User: A glutamate on one strand of the target, a DUF3427 domain-containing protein from Hymenobacter, meets both CDR1 and CDR2 of a designed nanobody. These are the two chains.

Target: MKTLTVMYRPSRTYTSDSLIVNKLYSRRDLRELFAINDATINTGVFRPKGTNSVWLFVTEEKAADKIQYKDKLEGDILKWQGQLSGRTDKLIMSHATEHIELLVFYRHSKREYPSAAFRYLGRFEYESHQAGKPTSFLLVVNKE

Starting nanobody: EVQLVESGGGLVQAGGSLRLSCVASGITHFYYVNAWYRQPPGNERDWVATIVGEGPFYADSVKGRFTVSRDNAKNTLYLQMNSLEPEDTATYYCWDFTNNIWGQGTLVTVSS

Predicted starting complex, target first:
């Protein structure tokens, strides 16, 4: 029986096929699993070349007051601020019609998990946004 | 000008029910994402429920007891609260995601 390491080559269109919901992944783990050399993986929004996946790396930040949440997971809802430049906003808003999956890697802080890892939450769907710099998105877990 | 006004709070015994309303005024368009939050005395504001279109979402602590709904014709968001517990005592706030505005709050007190 082949291991997952062998099965990820060549890359499938959807990287979610090689990921396990609720498992911890560091950026290093993801680089090794998918043979990624692209330094843009160090940003909050990353699209592995040759795939129909967009990876969102989310670290919750405490607001200056208790009623302002920049990035916050509330049950199956992610309130998430996009890039300040807005460069990826259209990609996020149109992902479903472009047949692109949004995958969320979530942590409360850079030190929550060993090796600066994230908990992989699975696929999310764009539902709405607030205009702004950055755009504030509301994304909901895709249970399928 | 856009305002959100909550009502329906009050004193109720444990096990009782209340229905909160949030009326939006000055708005020419219906909101898609709306939510209820609550702030217990001396504590931080906690998420209670969110409605996205017609799809409701709930915090674990209120699932099965609370129902969020929206009536587009009346421009009103509702929170039906059943089987109330003393831990539900809080000021309840309505929130509109699109305009990022909050209501003034309505106090709910659940006596044991």
């Amino acid at each position: 029986m082949k291991t997952l390491t062998v099965m990820y080559r060549p890359s499938r269109t959807y990287t979610s096929d090689s990921l396990i919901v609720n498992k911890l992944y560091s950026r290093r783990d993801l680089r090794e699993l998918f043979a990624i050399n692209d330094a843009t993986i160090n940003t909050g929004v990353f699209r592995p070349k040759g795939t129909n996946s967009v990876w969102l790396f989310v670290t919750e930040e405490k607001a200056a007051d208790k009623i302002q949440y920049k990035d916050k997971l509330e049950g199956d809802i992610l309130k998430w601020q996009g890039q300040l430049s807005g460069r990826t906003d259209k990609l996020i808003m149109s992902h479903a019609t472009e047949h692109i999956e949004l995958l969320v890697f979530y942590r409360h802080s850079k030190r929550e998990y060993p090796s600066a890892a994230f908990r992989y939450l699975g696929r999310f769907e764009y539902e709405s946004h607030q205009a702004g710099k950055p755009t504030s998105f509301l994304l909901v877990v895709n249970k399928e | 000008e856009v305002q959100l006004v909550e009502s329906g709070g009050g004193l109720v015994q444990a096990g009782g029910s209340l229905r909160l309303s949030c009326v939006a005024s000055g708005i020419t368009h219906f909101y898609y994402v709306n939510a209820w939050y609550r702030q217990p005395p001396g504590n931080e504001r906690d998420w209670v429920a969110t409605i996205v279109g017609e799809g409701p979402f709930y915090a674990d602590s209120v699932k099965g007891r609370f129902t969020v709904s929206r009536d587009n014709a009346k421009n009103t968001l509702y929170l039906q609260m059943n089987s109330l517990e003393p831990e539900d005592t809080a000021t309840y706030y309505c929130w509109d995601f699109t305009n990022n505005i909050w209501g003034q709050g309505t106090l709910v007190t659940v006596s044991s």

How do they fit together?

Advisor: The structures and every effect on binding discussed here come from computation, not experiment. Numbering is sequential along each chain, with no antibody scheme.

That glutamate, the target's Glu127, touches binder Tyr32 and Val52. Binder Phe97 lies along the same strand, while Thr50 and Phe57 meet target Ile77. From the framework, Tyr37 hydrogen-bonds to target Glu74 and Lys79. Each step alters the reference, meaning the best binder so far.

User: After p.Val52Ala, does the binder attach better?

Advisor: No, it is predicted to attach far less well. Val52 in CDR2 rests against target Glu127, and with alanine there the complex has no reliable placement. The branched side chain probably fills space that a methyl group cannot.

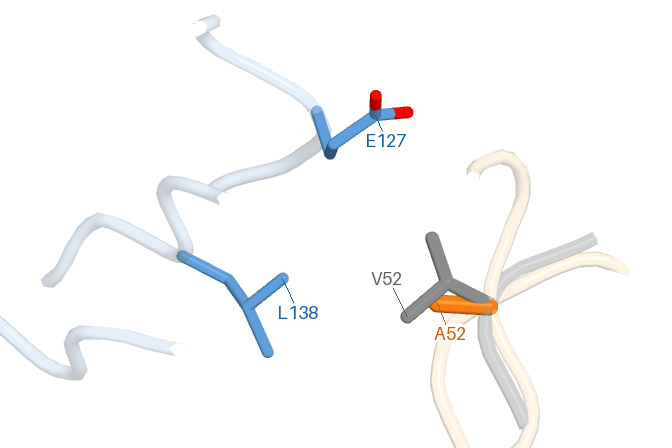
The p.Val52Ala variant overlaid on the reference pose, with the old side chain gray, the new one orange, and target Glu127 and Leu138 blue. Each close-up shows one of several predicted models, with close polar atoms joined by dashes; the text counts only contacts that most of the models share.

User: Is p.Phe97Leu expected to keep, gain or lose binding?

Advisor: It is likely to lose a great deal. In CDR3, Phe97 covers target Ser128, His129, Gln130 and Leu138, and its backbone hydrogen-bonds to Gln130. The leucine variant finds no convincing pose, which suggests that this patch needs a broad, flat ring as well as hydrophobicity.

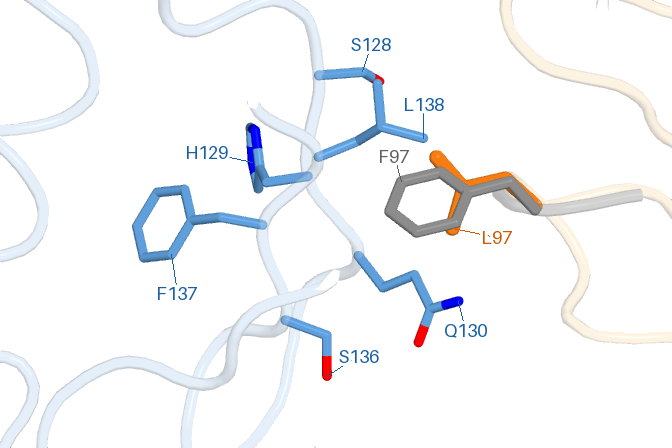
The p.Phe97Leu variant on the reference pose, near target Ser128 to Gln130 and Leu138.

User: Which way does binding move with p.Thr50Phe and p.Phe97Ser?

Advisor: Sharply downward, by prediction, and the binder's position becomes uncertain. Thr50 in CDR2 touches target Ile77, where phenylalanine might be crowded, while serine strips the ring from position 97. Either swap could be responsible.

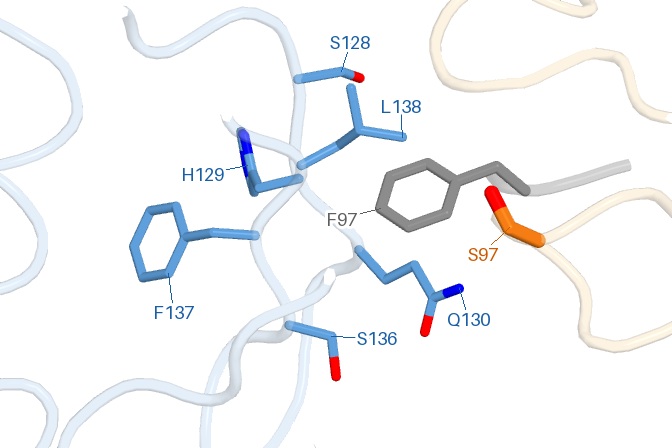
The p.Phe97Ser swap overlaid on the reference pose, by target Ser128 to Gln130 and Leu138.

User: How does p.Tyr32Phe rank against the reference?

Advisor: Far below it in predicted binding. Tyr32 in CDR1 hydrogen-bonds to target Glu127 and leans on both it and Ser128. Phenylalanine lacks only the hydroxyl, yet keeps no lasting contact, so the bond to the carboxylate appears to hold the ring in place.

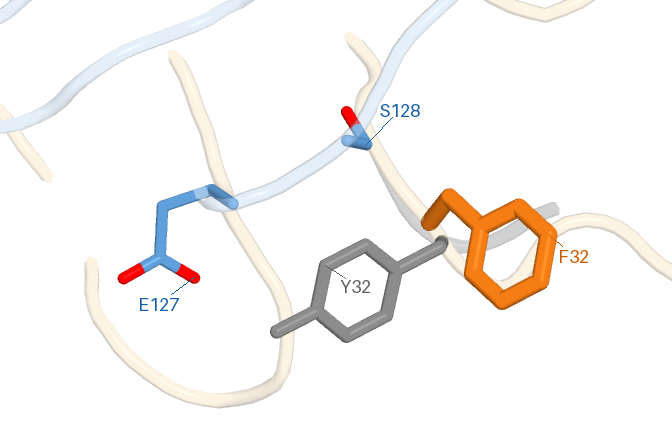
The p.Tyr32Phe swap beside target Glu127 and Ser128.

User: Do p.Tyr32Lys and p.Phe97Ser together improve attachment?

Advisor: No, modelled attachment is much poorer, with no dependable pose. Lysine could in principle pair with target Glu127, but the binder gives up both the tyrosine's hydrogen bond and the ring over target Leu138. Lysine's own effect cannot be separated out.

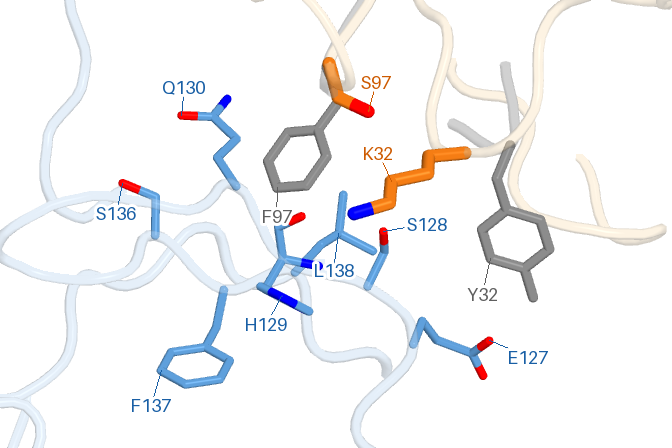
The p.Tyr32Lys and p.Phe97Ser swaps on the reference pose, with target Glu127 to Gln130 and Leu138.

User: Should p.Phe30Ser with p.Thr98Asp keep, gain or lose binding?

Advisor: A heavy loss is expected, and no trustworthy pose emerges. Phe30 in CDR1 has no stable contact with the target, and Thr98 in CDR3 only grazes target Gln130, so the contacts do not explain this. Altered loop shape is one possibility.

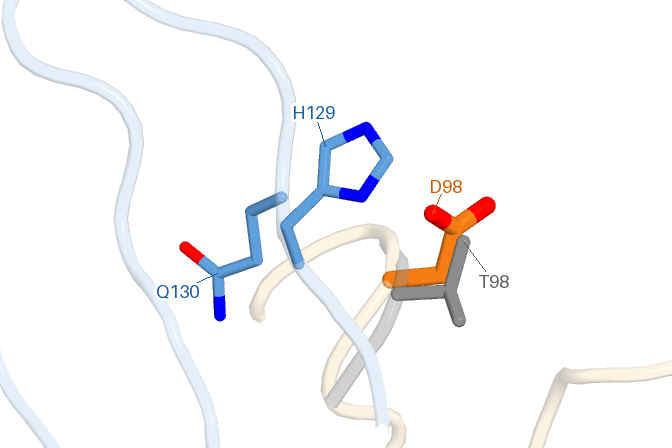
The p.Thr98Asp swap overlaid on the reference pose, near target His129 and Gln130.

User: Where do p.Val52Ile and p.Phe97Trp take binding?

Advisor: Upward in the prediction, and this variant becomes the reference. Ile52 stays against target Glu127 and also reaches Ile77. Trp97 keeps the phenylalanine's contacts, extends to target Ser136 and Phe137, and adds a hydrogen bond to Ser128. Both larger side chains plausibly fill the surface better, though the credit belongs to the pair.

Elsewhere, binder Glu44 gains a salt bridge to target Lys62, while binder Tyr32 leaves target Ser128 and binder Trp95 leaves target Lys79.

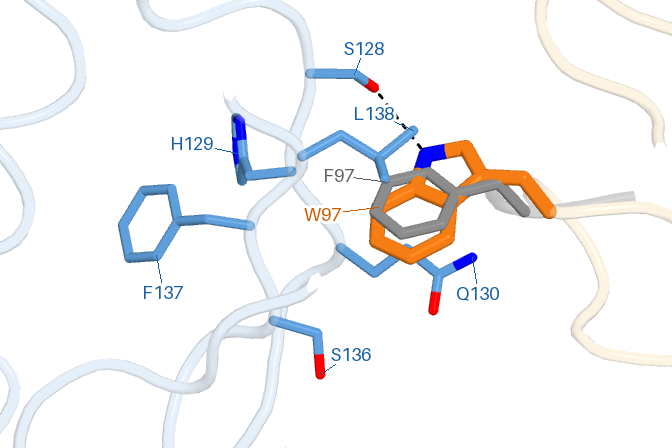
The p.Phe97Trp swap among target Ser128 to Gln130 and Ser136 to Leu138.

User: Where does the variant with p.Tyr32Gly and p.Phe57Ser rank?

Advisor: Its computed binding falls far below the reference. Gly32 loses the tyrosine's hold on target Glu127. In CDR2, Phe57 covers target Asp76, Ile77 and Val140, whereas serine merely brushes Glu74, Gly75 and Asp76. With both rings gone, the share of each is unclear.

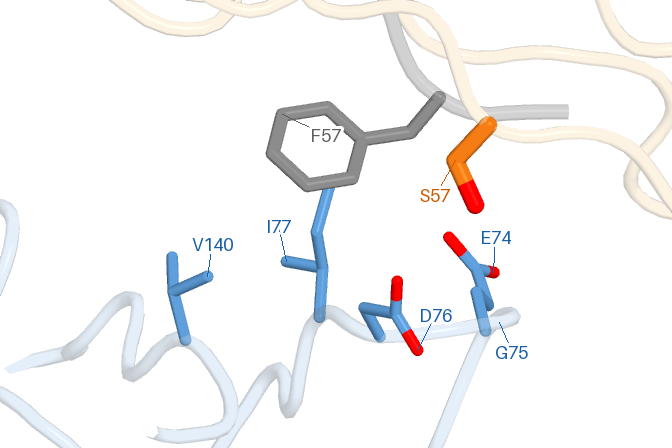
The p.Phe57Ser swap facing target Glu74 to Ile77 and Val140.

User: Does the binder attach better after p.Gly53Lys?

Advisor: No, it is predicted to attach less well. Gly53 in CDR2 makes no consistent contact. Lysine reaches target Glu127 but forms no salt bridge, and binder Tyr32 loses its hydrogen bond and packing there. Binder Glu54 also ends up near the like charge of Glu127. The lysine seems to disturb a useful arrangement without replacing it.

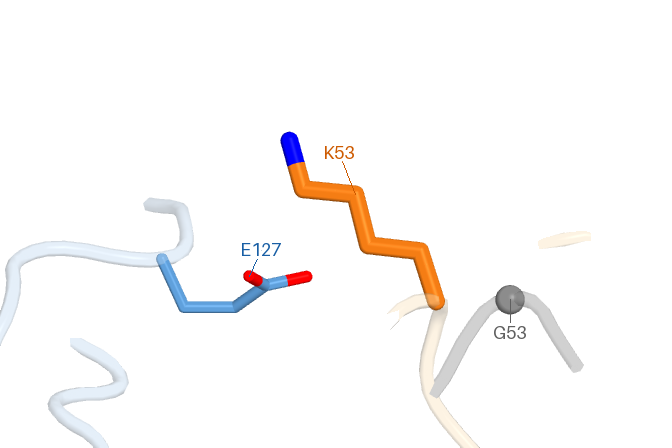
The p.Gly53Lys swap next to target Glu127.

User: Does p.Ile52Pro keep, gain or lose binding?

Advisor: It is likely to lose much of it. Ile52 spans target Ile77 and Glu127, and proline leaves the binder without a credible pose. Its short reach and constrained backbone may both suit this part of CDR2 poorly.

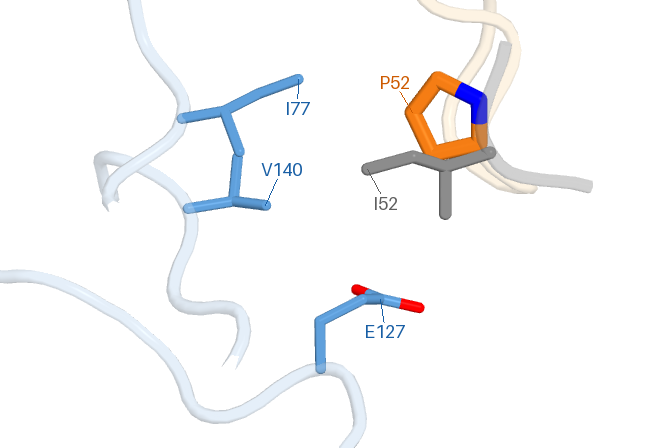
The p.Ile52Pro variant on the reference pose, near target Ile77, Glu127 and Val140.

User: In which direction do p.Asn34Leu and p.Thr98Asn move binding?

Advisor: Neither; predicted binding stays about flat, and the reference stands. Binder position 34 has no regular target contact with either side chain. Thr98 in this reference makes a backbone hydrogen bond to target Gln130, which Asn98 only skims. Tyr32's packing on target Glu127 and Trp97's hydrogen bond to target Ser128 also lapse, so these details appear dispensable here.

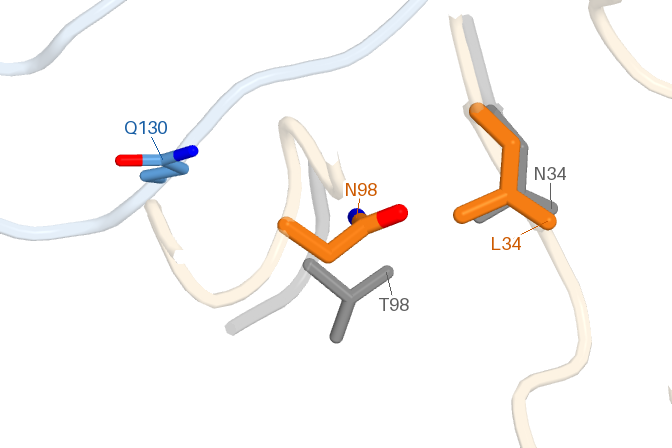
The p.Asn34Leu and p.Thr98Asn swaps, shown with target Gln130.

User: How do p.Ile52Val and p.Trp97Met compare with the reference?

Advisor: They rank far below it in modelled binding, with no settled pose. Valine gives up isoleucine's reach toward target Ile77, and flexible methionine replaces the ring spread across the target's strands. Since the starting binder docks with Val52, methionine is the likelier cause, though it is not tried alone.

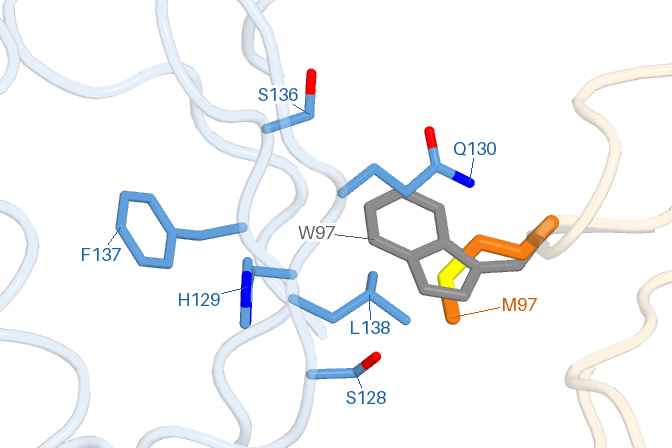
The p.Trp97Met swap overlaid on the reference pose, by target Ser128 to Gln130 and Ser136 to Leu138.

User: Is attachment better with p.Phe57Ser and p.Thr98Val?

Advisor: No, it is predicted to be far weaker. Ser57 keeps only a faint touch on target Ile77, leaving Asp76 and Val140, and Val98 loses the backbone bond to target Gln130. That bond also lapses with Asn98 at no evident cost, so suspicion falls mainly on the missing ring.

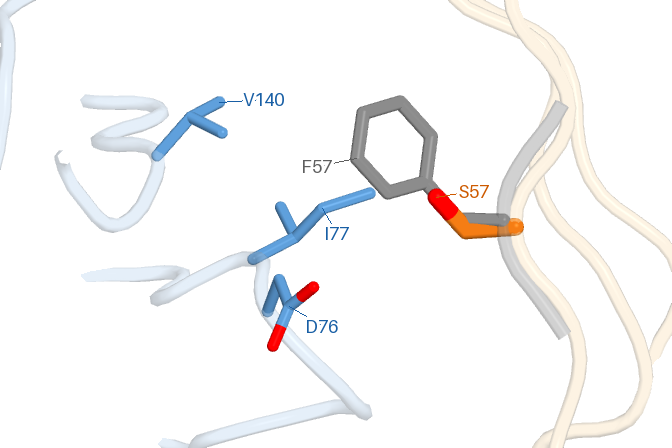
The p.Phe57Ser swap opposite target Asp76, Ile77 and Val140.

User: Do p.Trp97Phe and p.Thr98Ser keep, gain or lose binding?

Advisor: They are expected to lose binding. Phe97 retains its original contacts but gives up target Ser136, Phe137 and the hydrogen bond to Ser128, while Ser98 has no persistent contact. Binder Tyr32, Glu44 and Arg45 also lose, respectively, packing on target Glu127, the salt bridge to Lys62 and contact with Ile67. This fits a preference for the larger ring, although the serine may contribute.

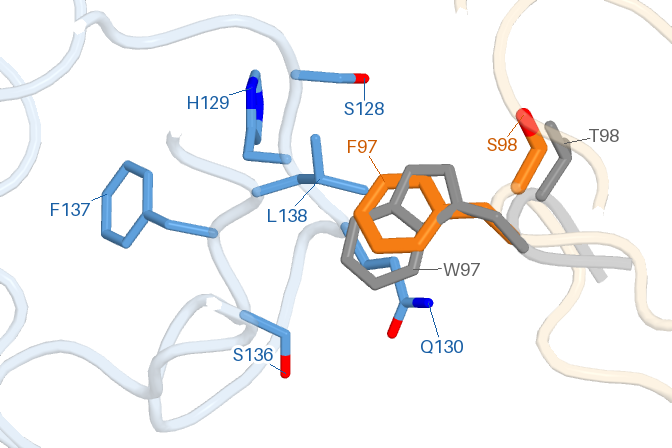
The p.Trp97Phe and p.Thr98Ser swaps near target Ser128 to Gln130 and Ser136 to Leu138.

User: Which way does binding go with p.Phe57Leu and p.Thr98Ser?

Advisor: Steeply downward in the prediction, with no reliable docking. Leucine may be too small to cover target Asp76, Ile77 and Val140 as phenylalanine does. The previous variant still docks with Ser98, which points toward position 57 without isolating it.

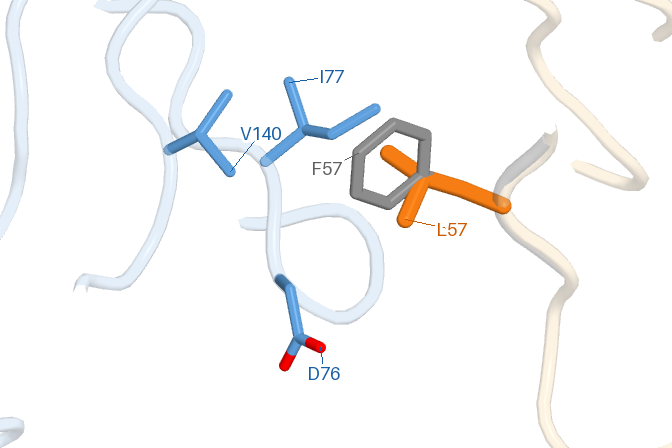
The p.Phe57Leu swap on the reference pose, near target Asp76, Ile77 and Val140.

User: How does p.Gly55Arg rank?

Advisor: Above the reference in predicted binding, so it takes over. Gly55 in CDR2 has no steady partner, but arginine forms a salt bridge with target Glu127, and binder Tyr32 keeps its hydrogen bond. Unlike lysine at 53, this long, positive side chain apparently reaches the carboxylate without displacing the tyrosine.

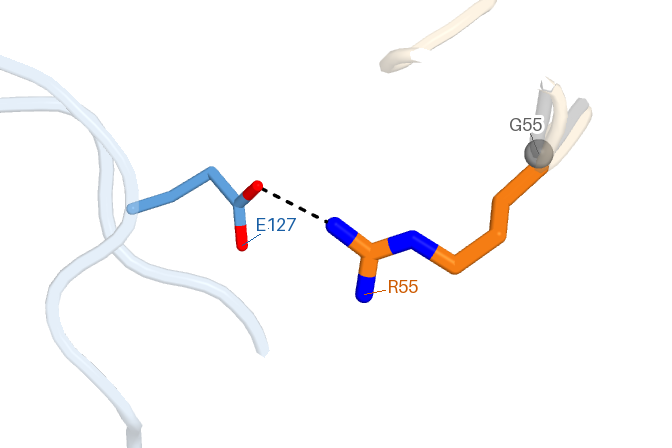
The p.Gly55Arg swap beside target Glu127.

User: Which design is best overall, and what does this target want?

Advisor: The best carries p.Val52Ile, p.Gly55Arg and p.Phe97Trp. It is predicted to bind far better than the starting nanobody, with a confidently modelled interface.

Final nanobody: EVQLVESGGGLVQAGGSLRLSCVASGITHFYYVNAWYRQPPGNERDWVATIIGERPFYADSVKGRFTVSRDNAKNTLYLQMNSLEPEDTATYYCWDWTNNIWGQGTLVTVSS

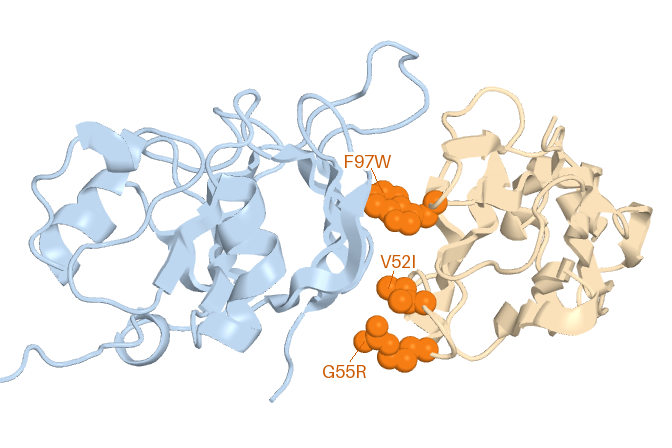
The whole final complex, with the target pale blue, the binder pale orange and the side chains that differ from the start as orange spheres.

The predictions favor surrounding target Glu127 with a hydrogen-bonding tyrosine at binder position 32, a branched hydrophobic side chain at 52 and an arginine at 55. They also favor a large aromatic at 97, with tryptophan in the best design, across target Ser128 to Gln130 and Ser136 to Leu138. Phenylalanine appears preferred at 57, over target Asp76, Ile77 and Val140, though that evidence comes from paired swaps.

The binder's framework adds Tyr37 and Trp47 around target Glu74, Glu44 against Lys62, Arg45 against Ile67 and Trp102 against Gln68, but none of these is varied. Binder positions 34 and 98 tolerate leucine and asparagine together, with no predicted gain.

The predictions argue against removing the hydroxyl at 32, placing alanine or proline at 52, and replacing the rings at 57 or 97 with nonaromatic side chains. They also disfavor lysine at 53: a positive charge near Glu127 seems to help when it forms a salt bridge and leaves the tyrosine's bond intact.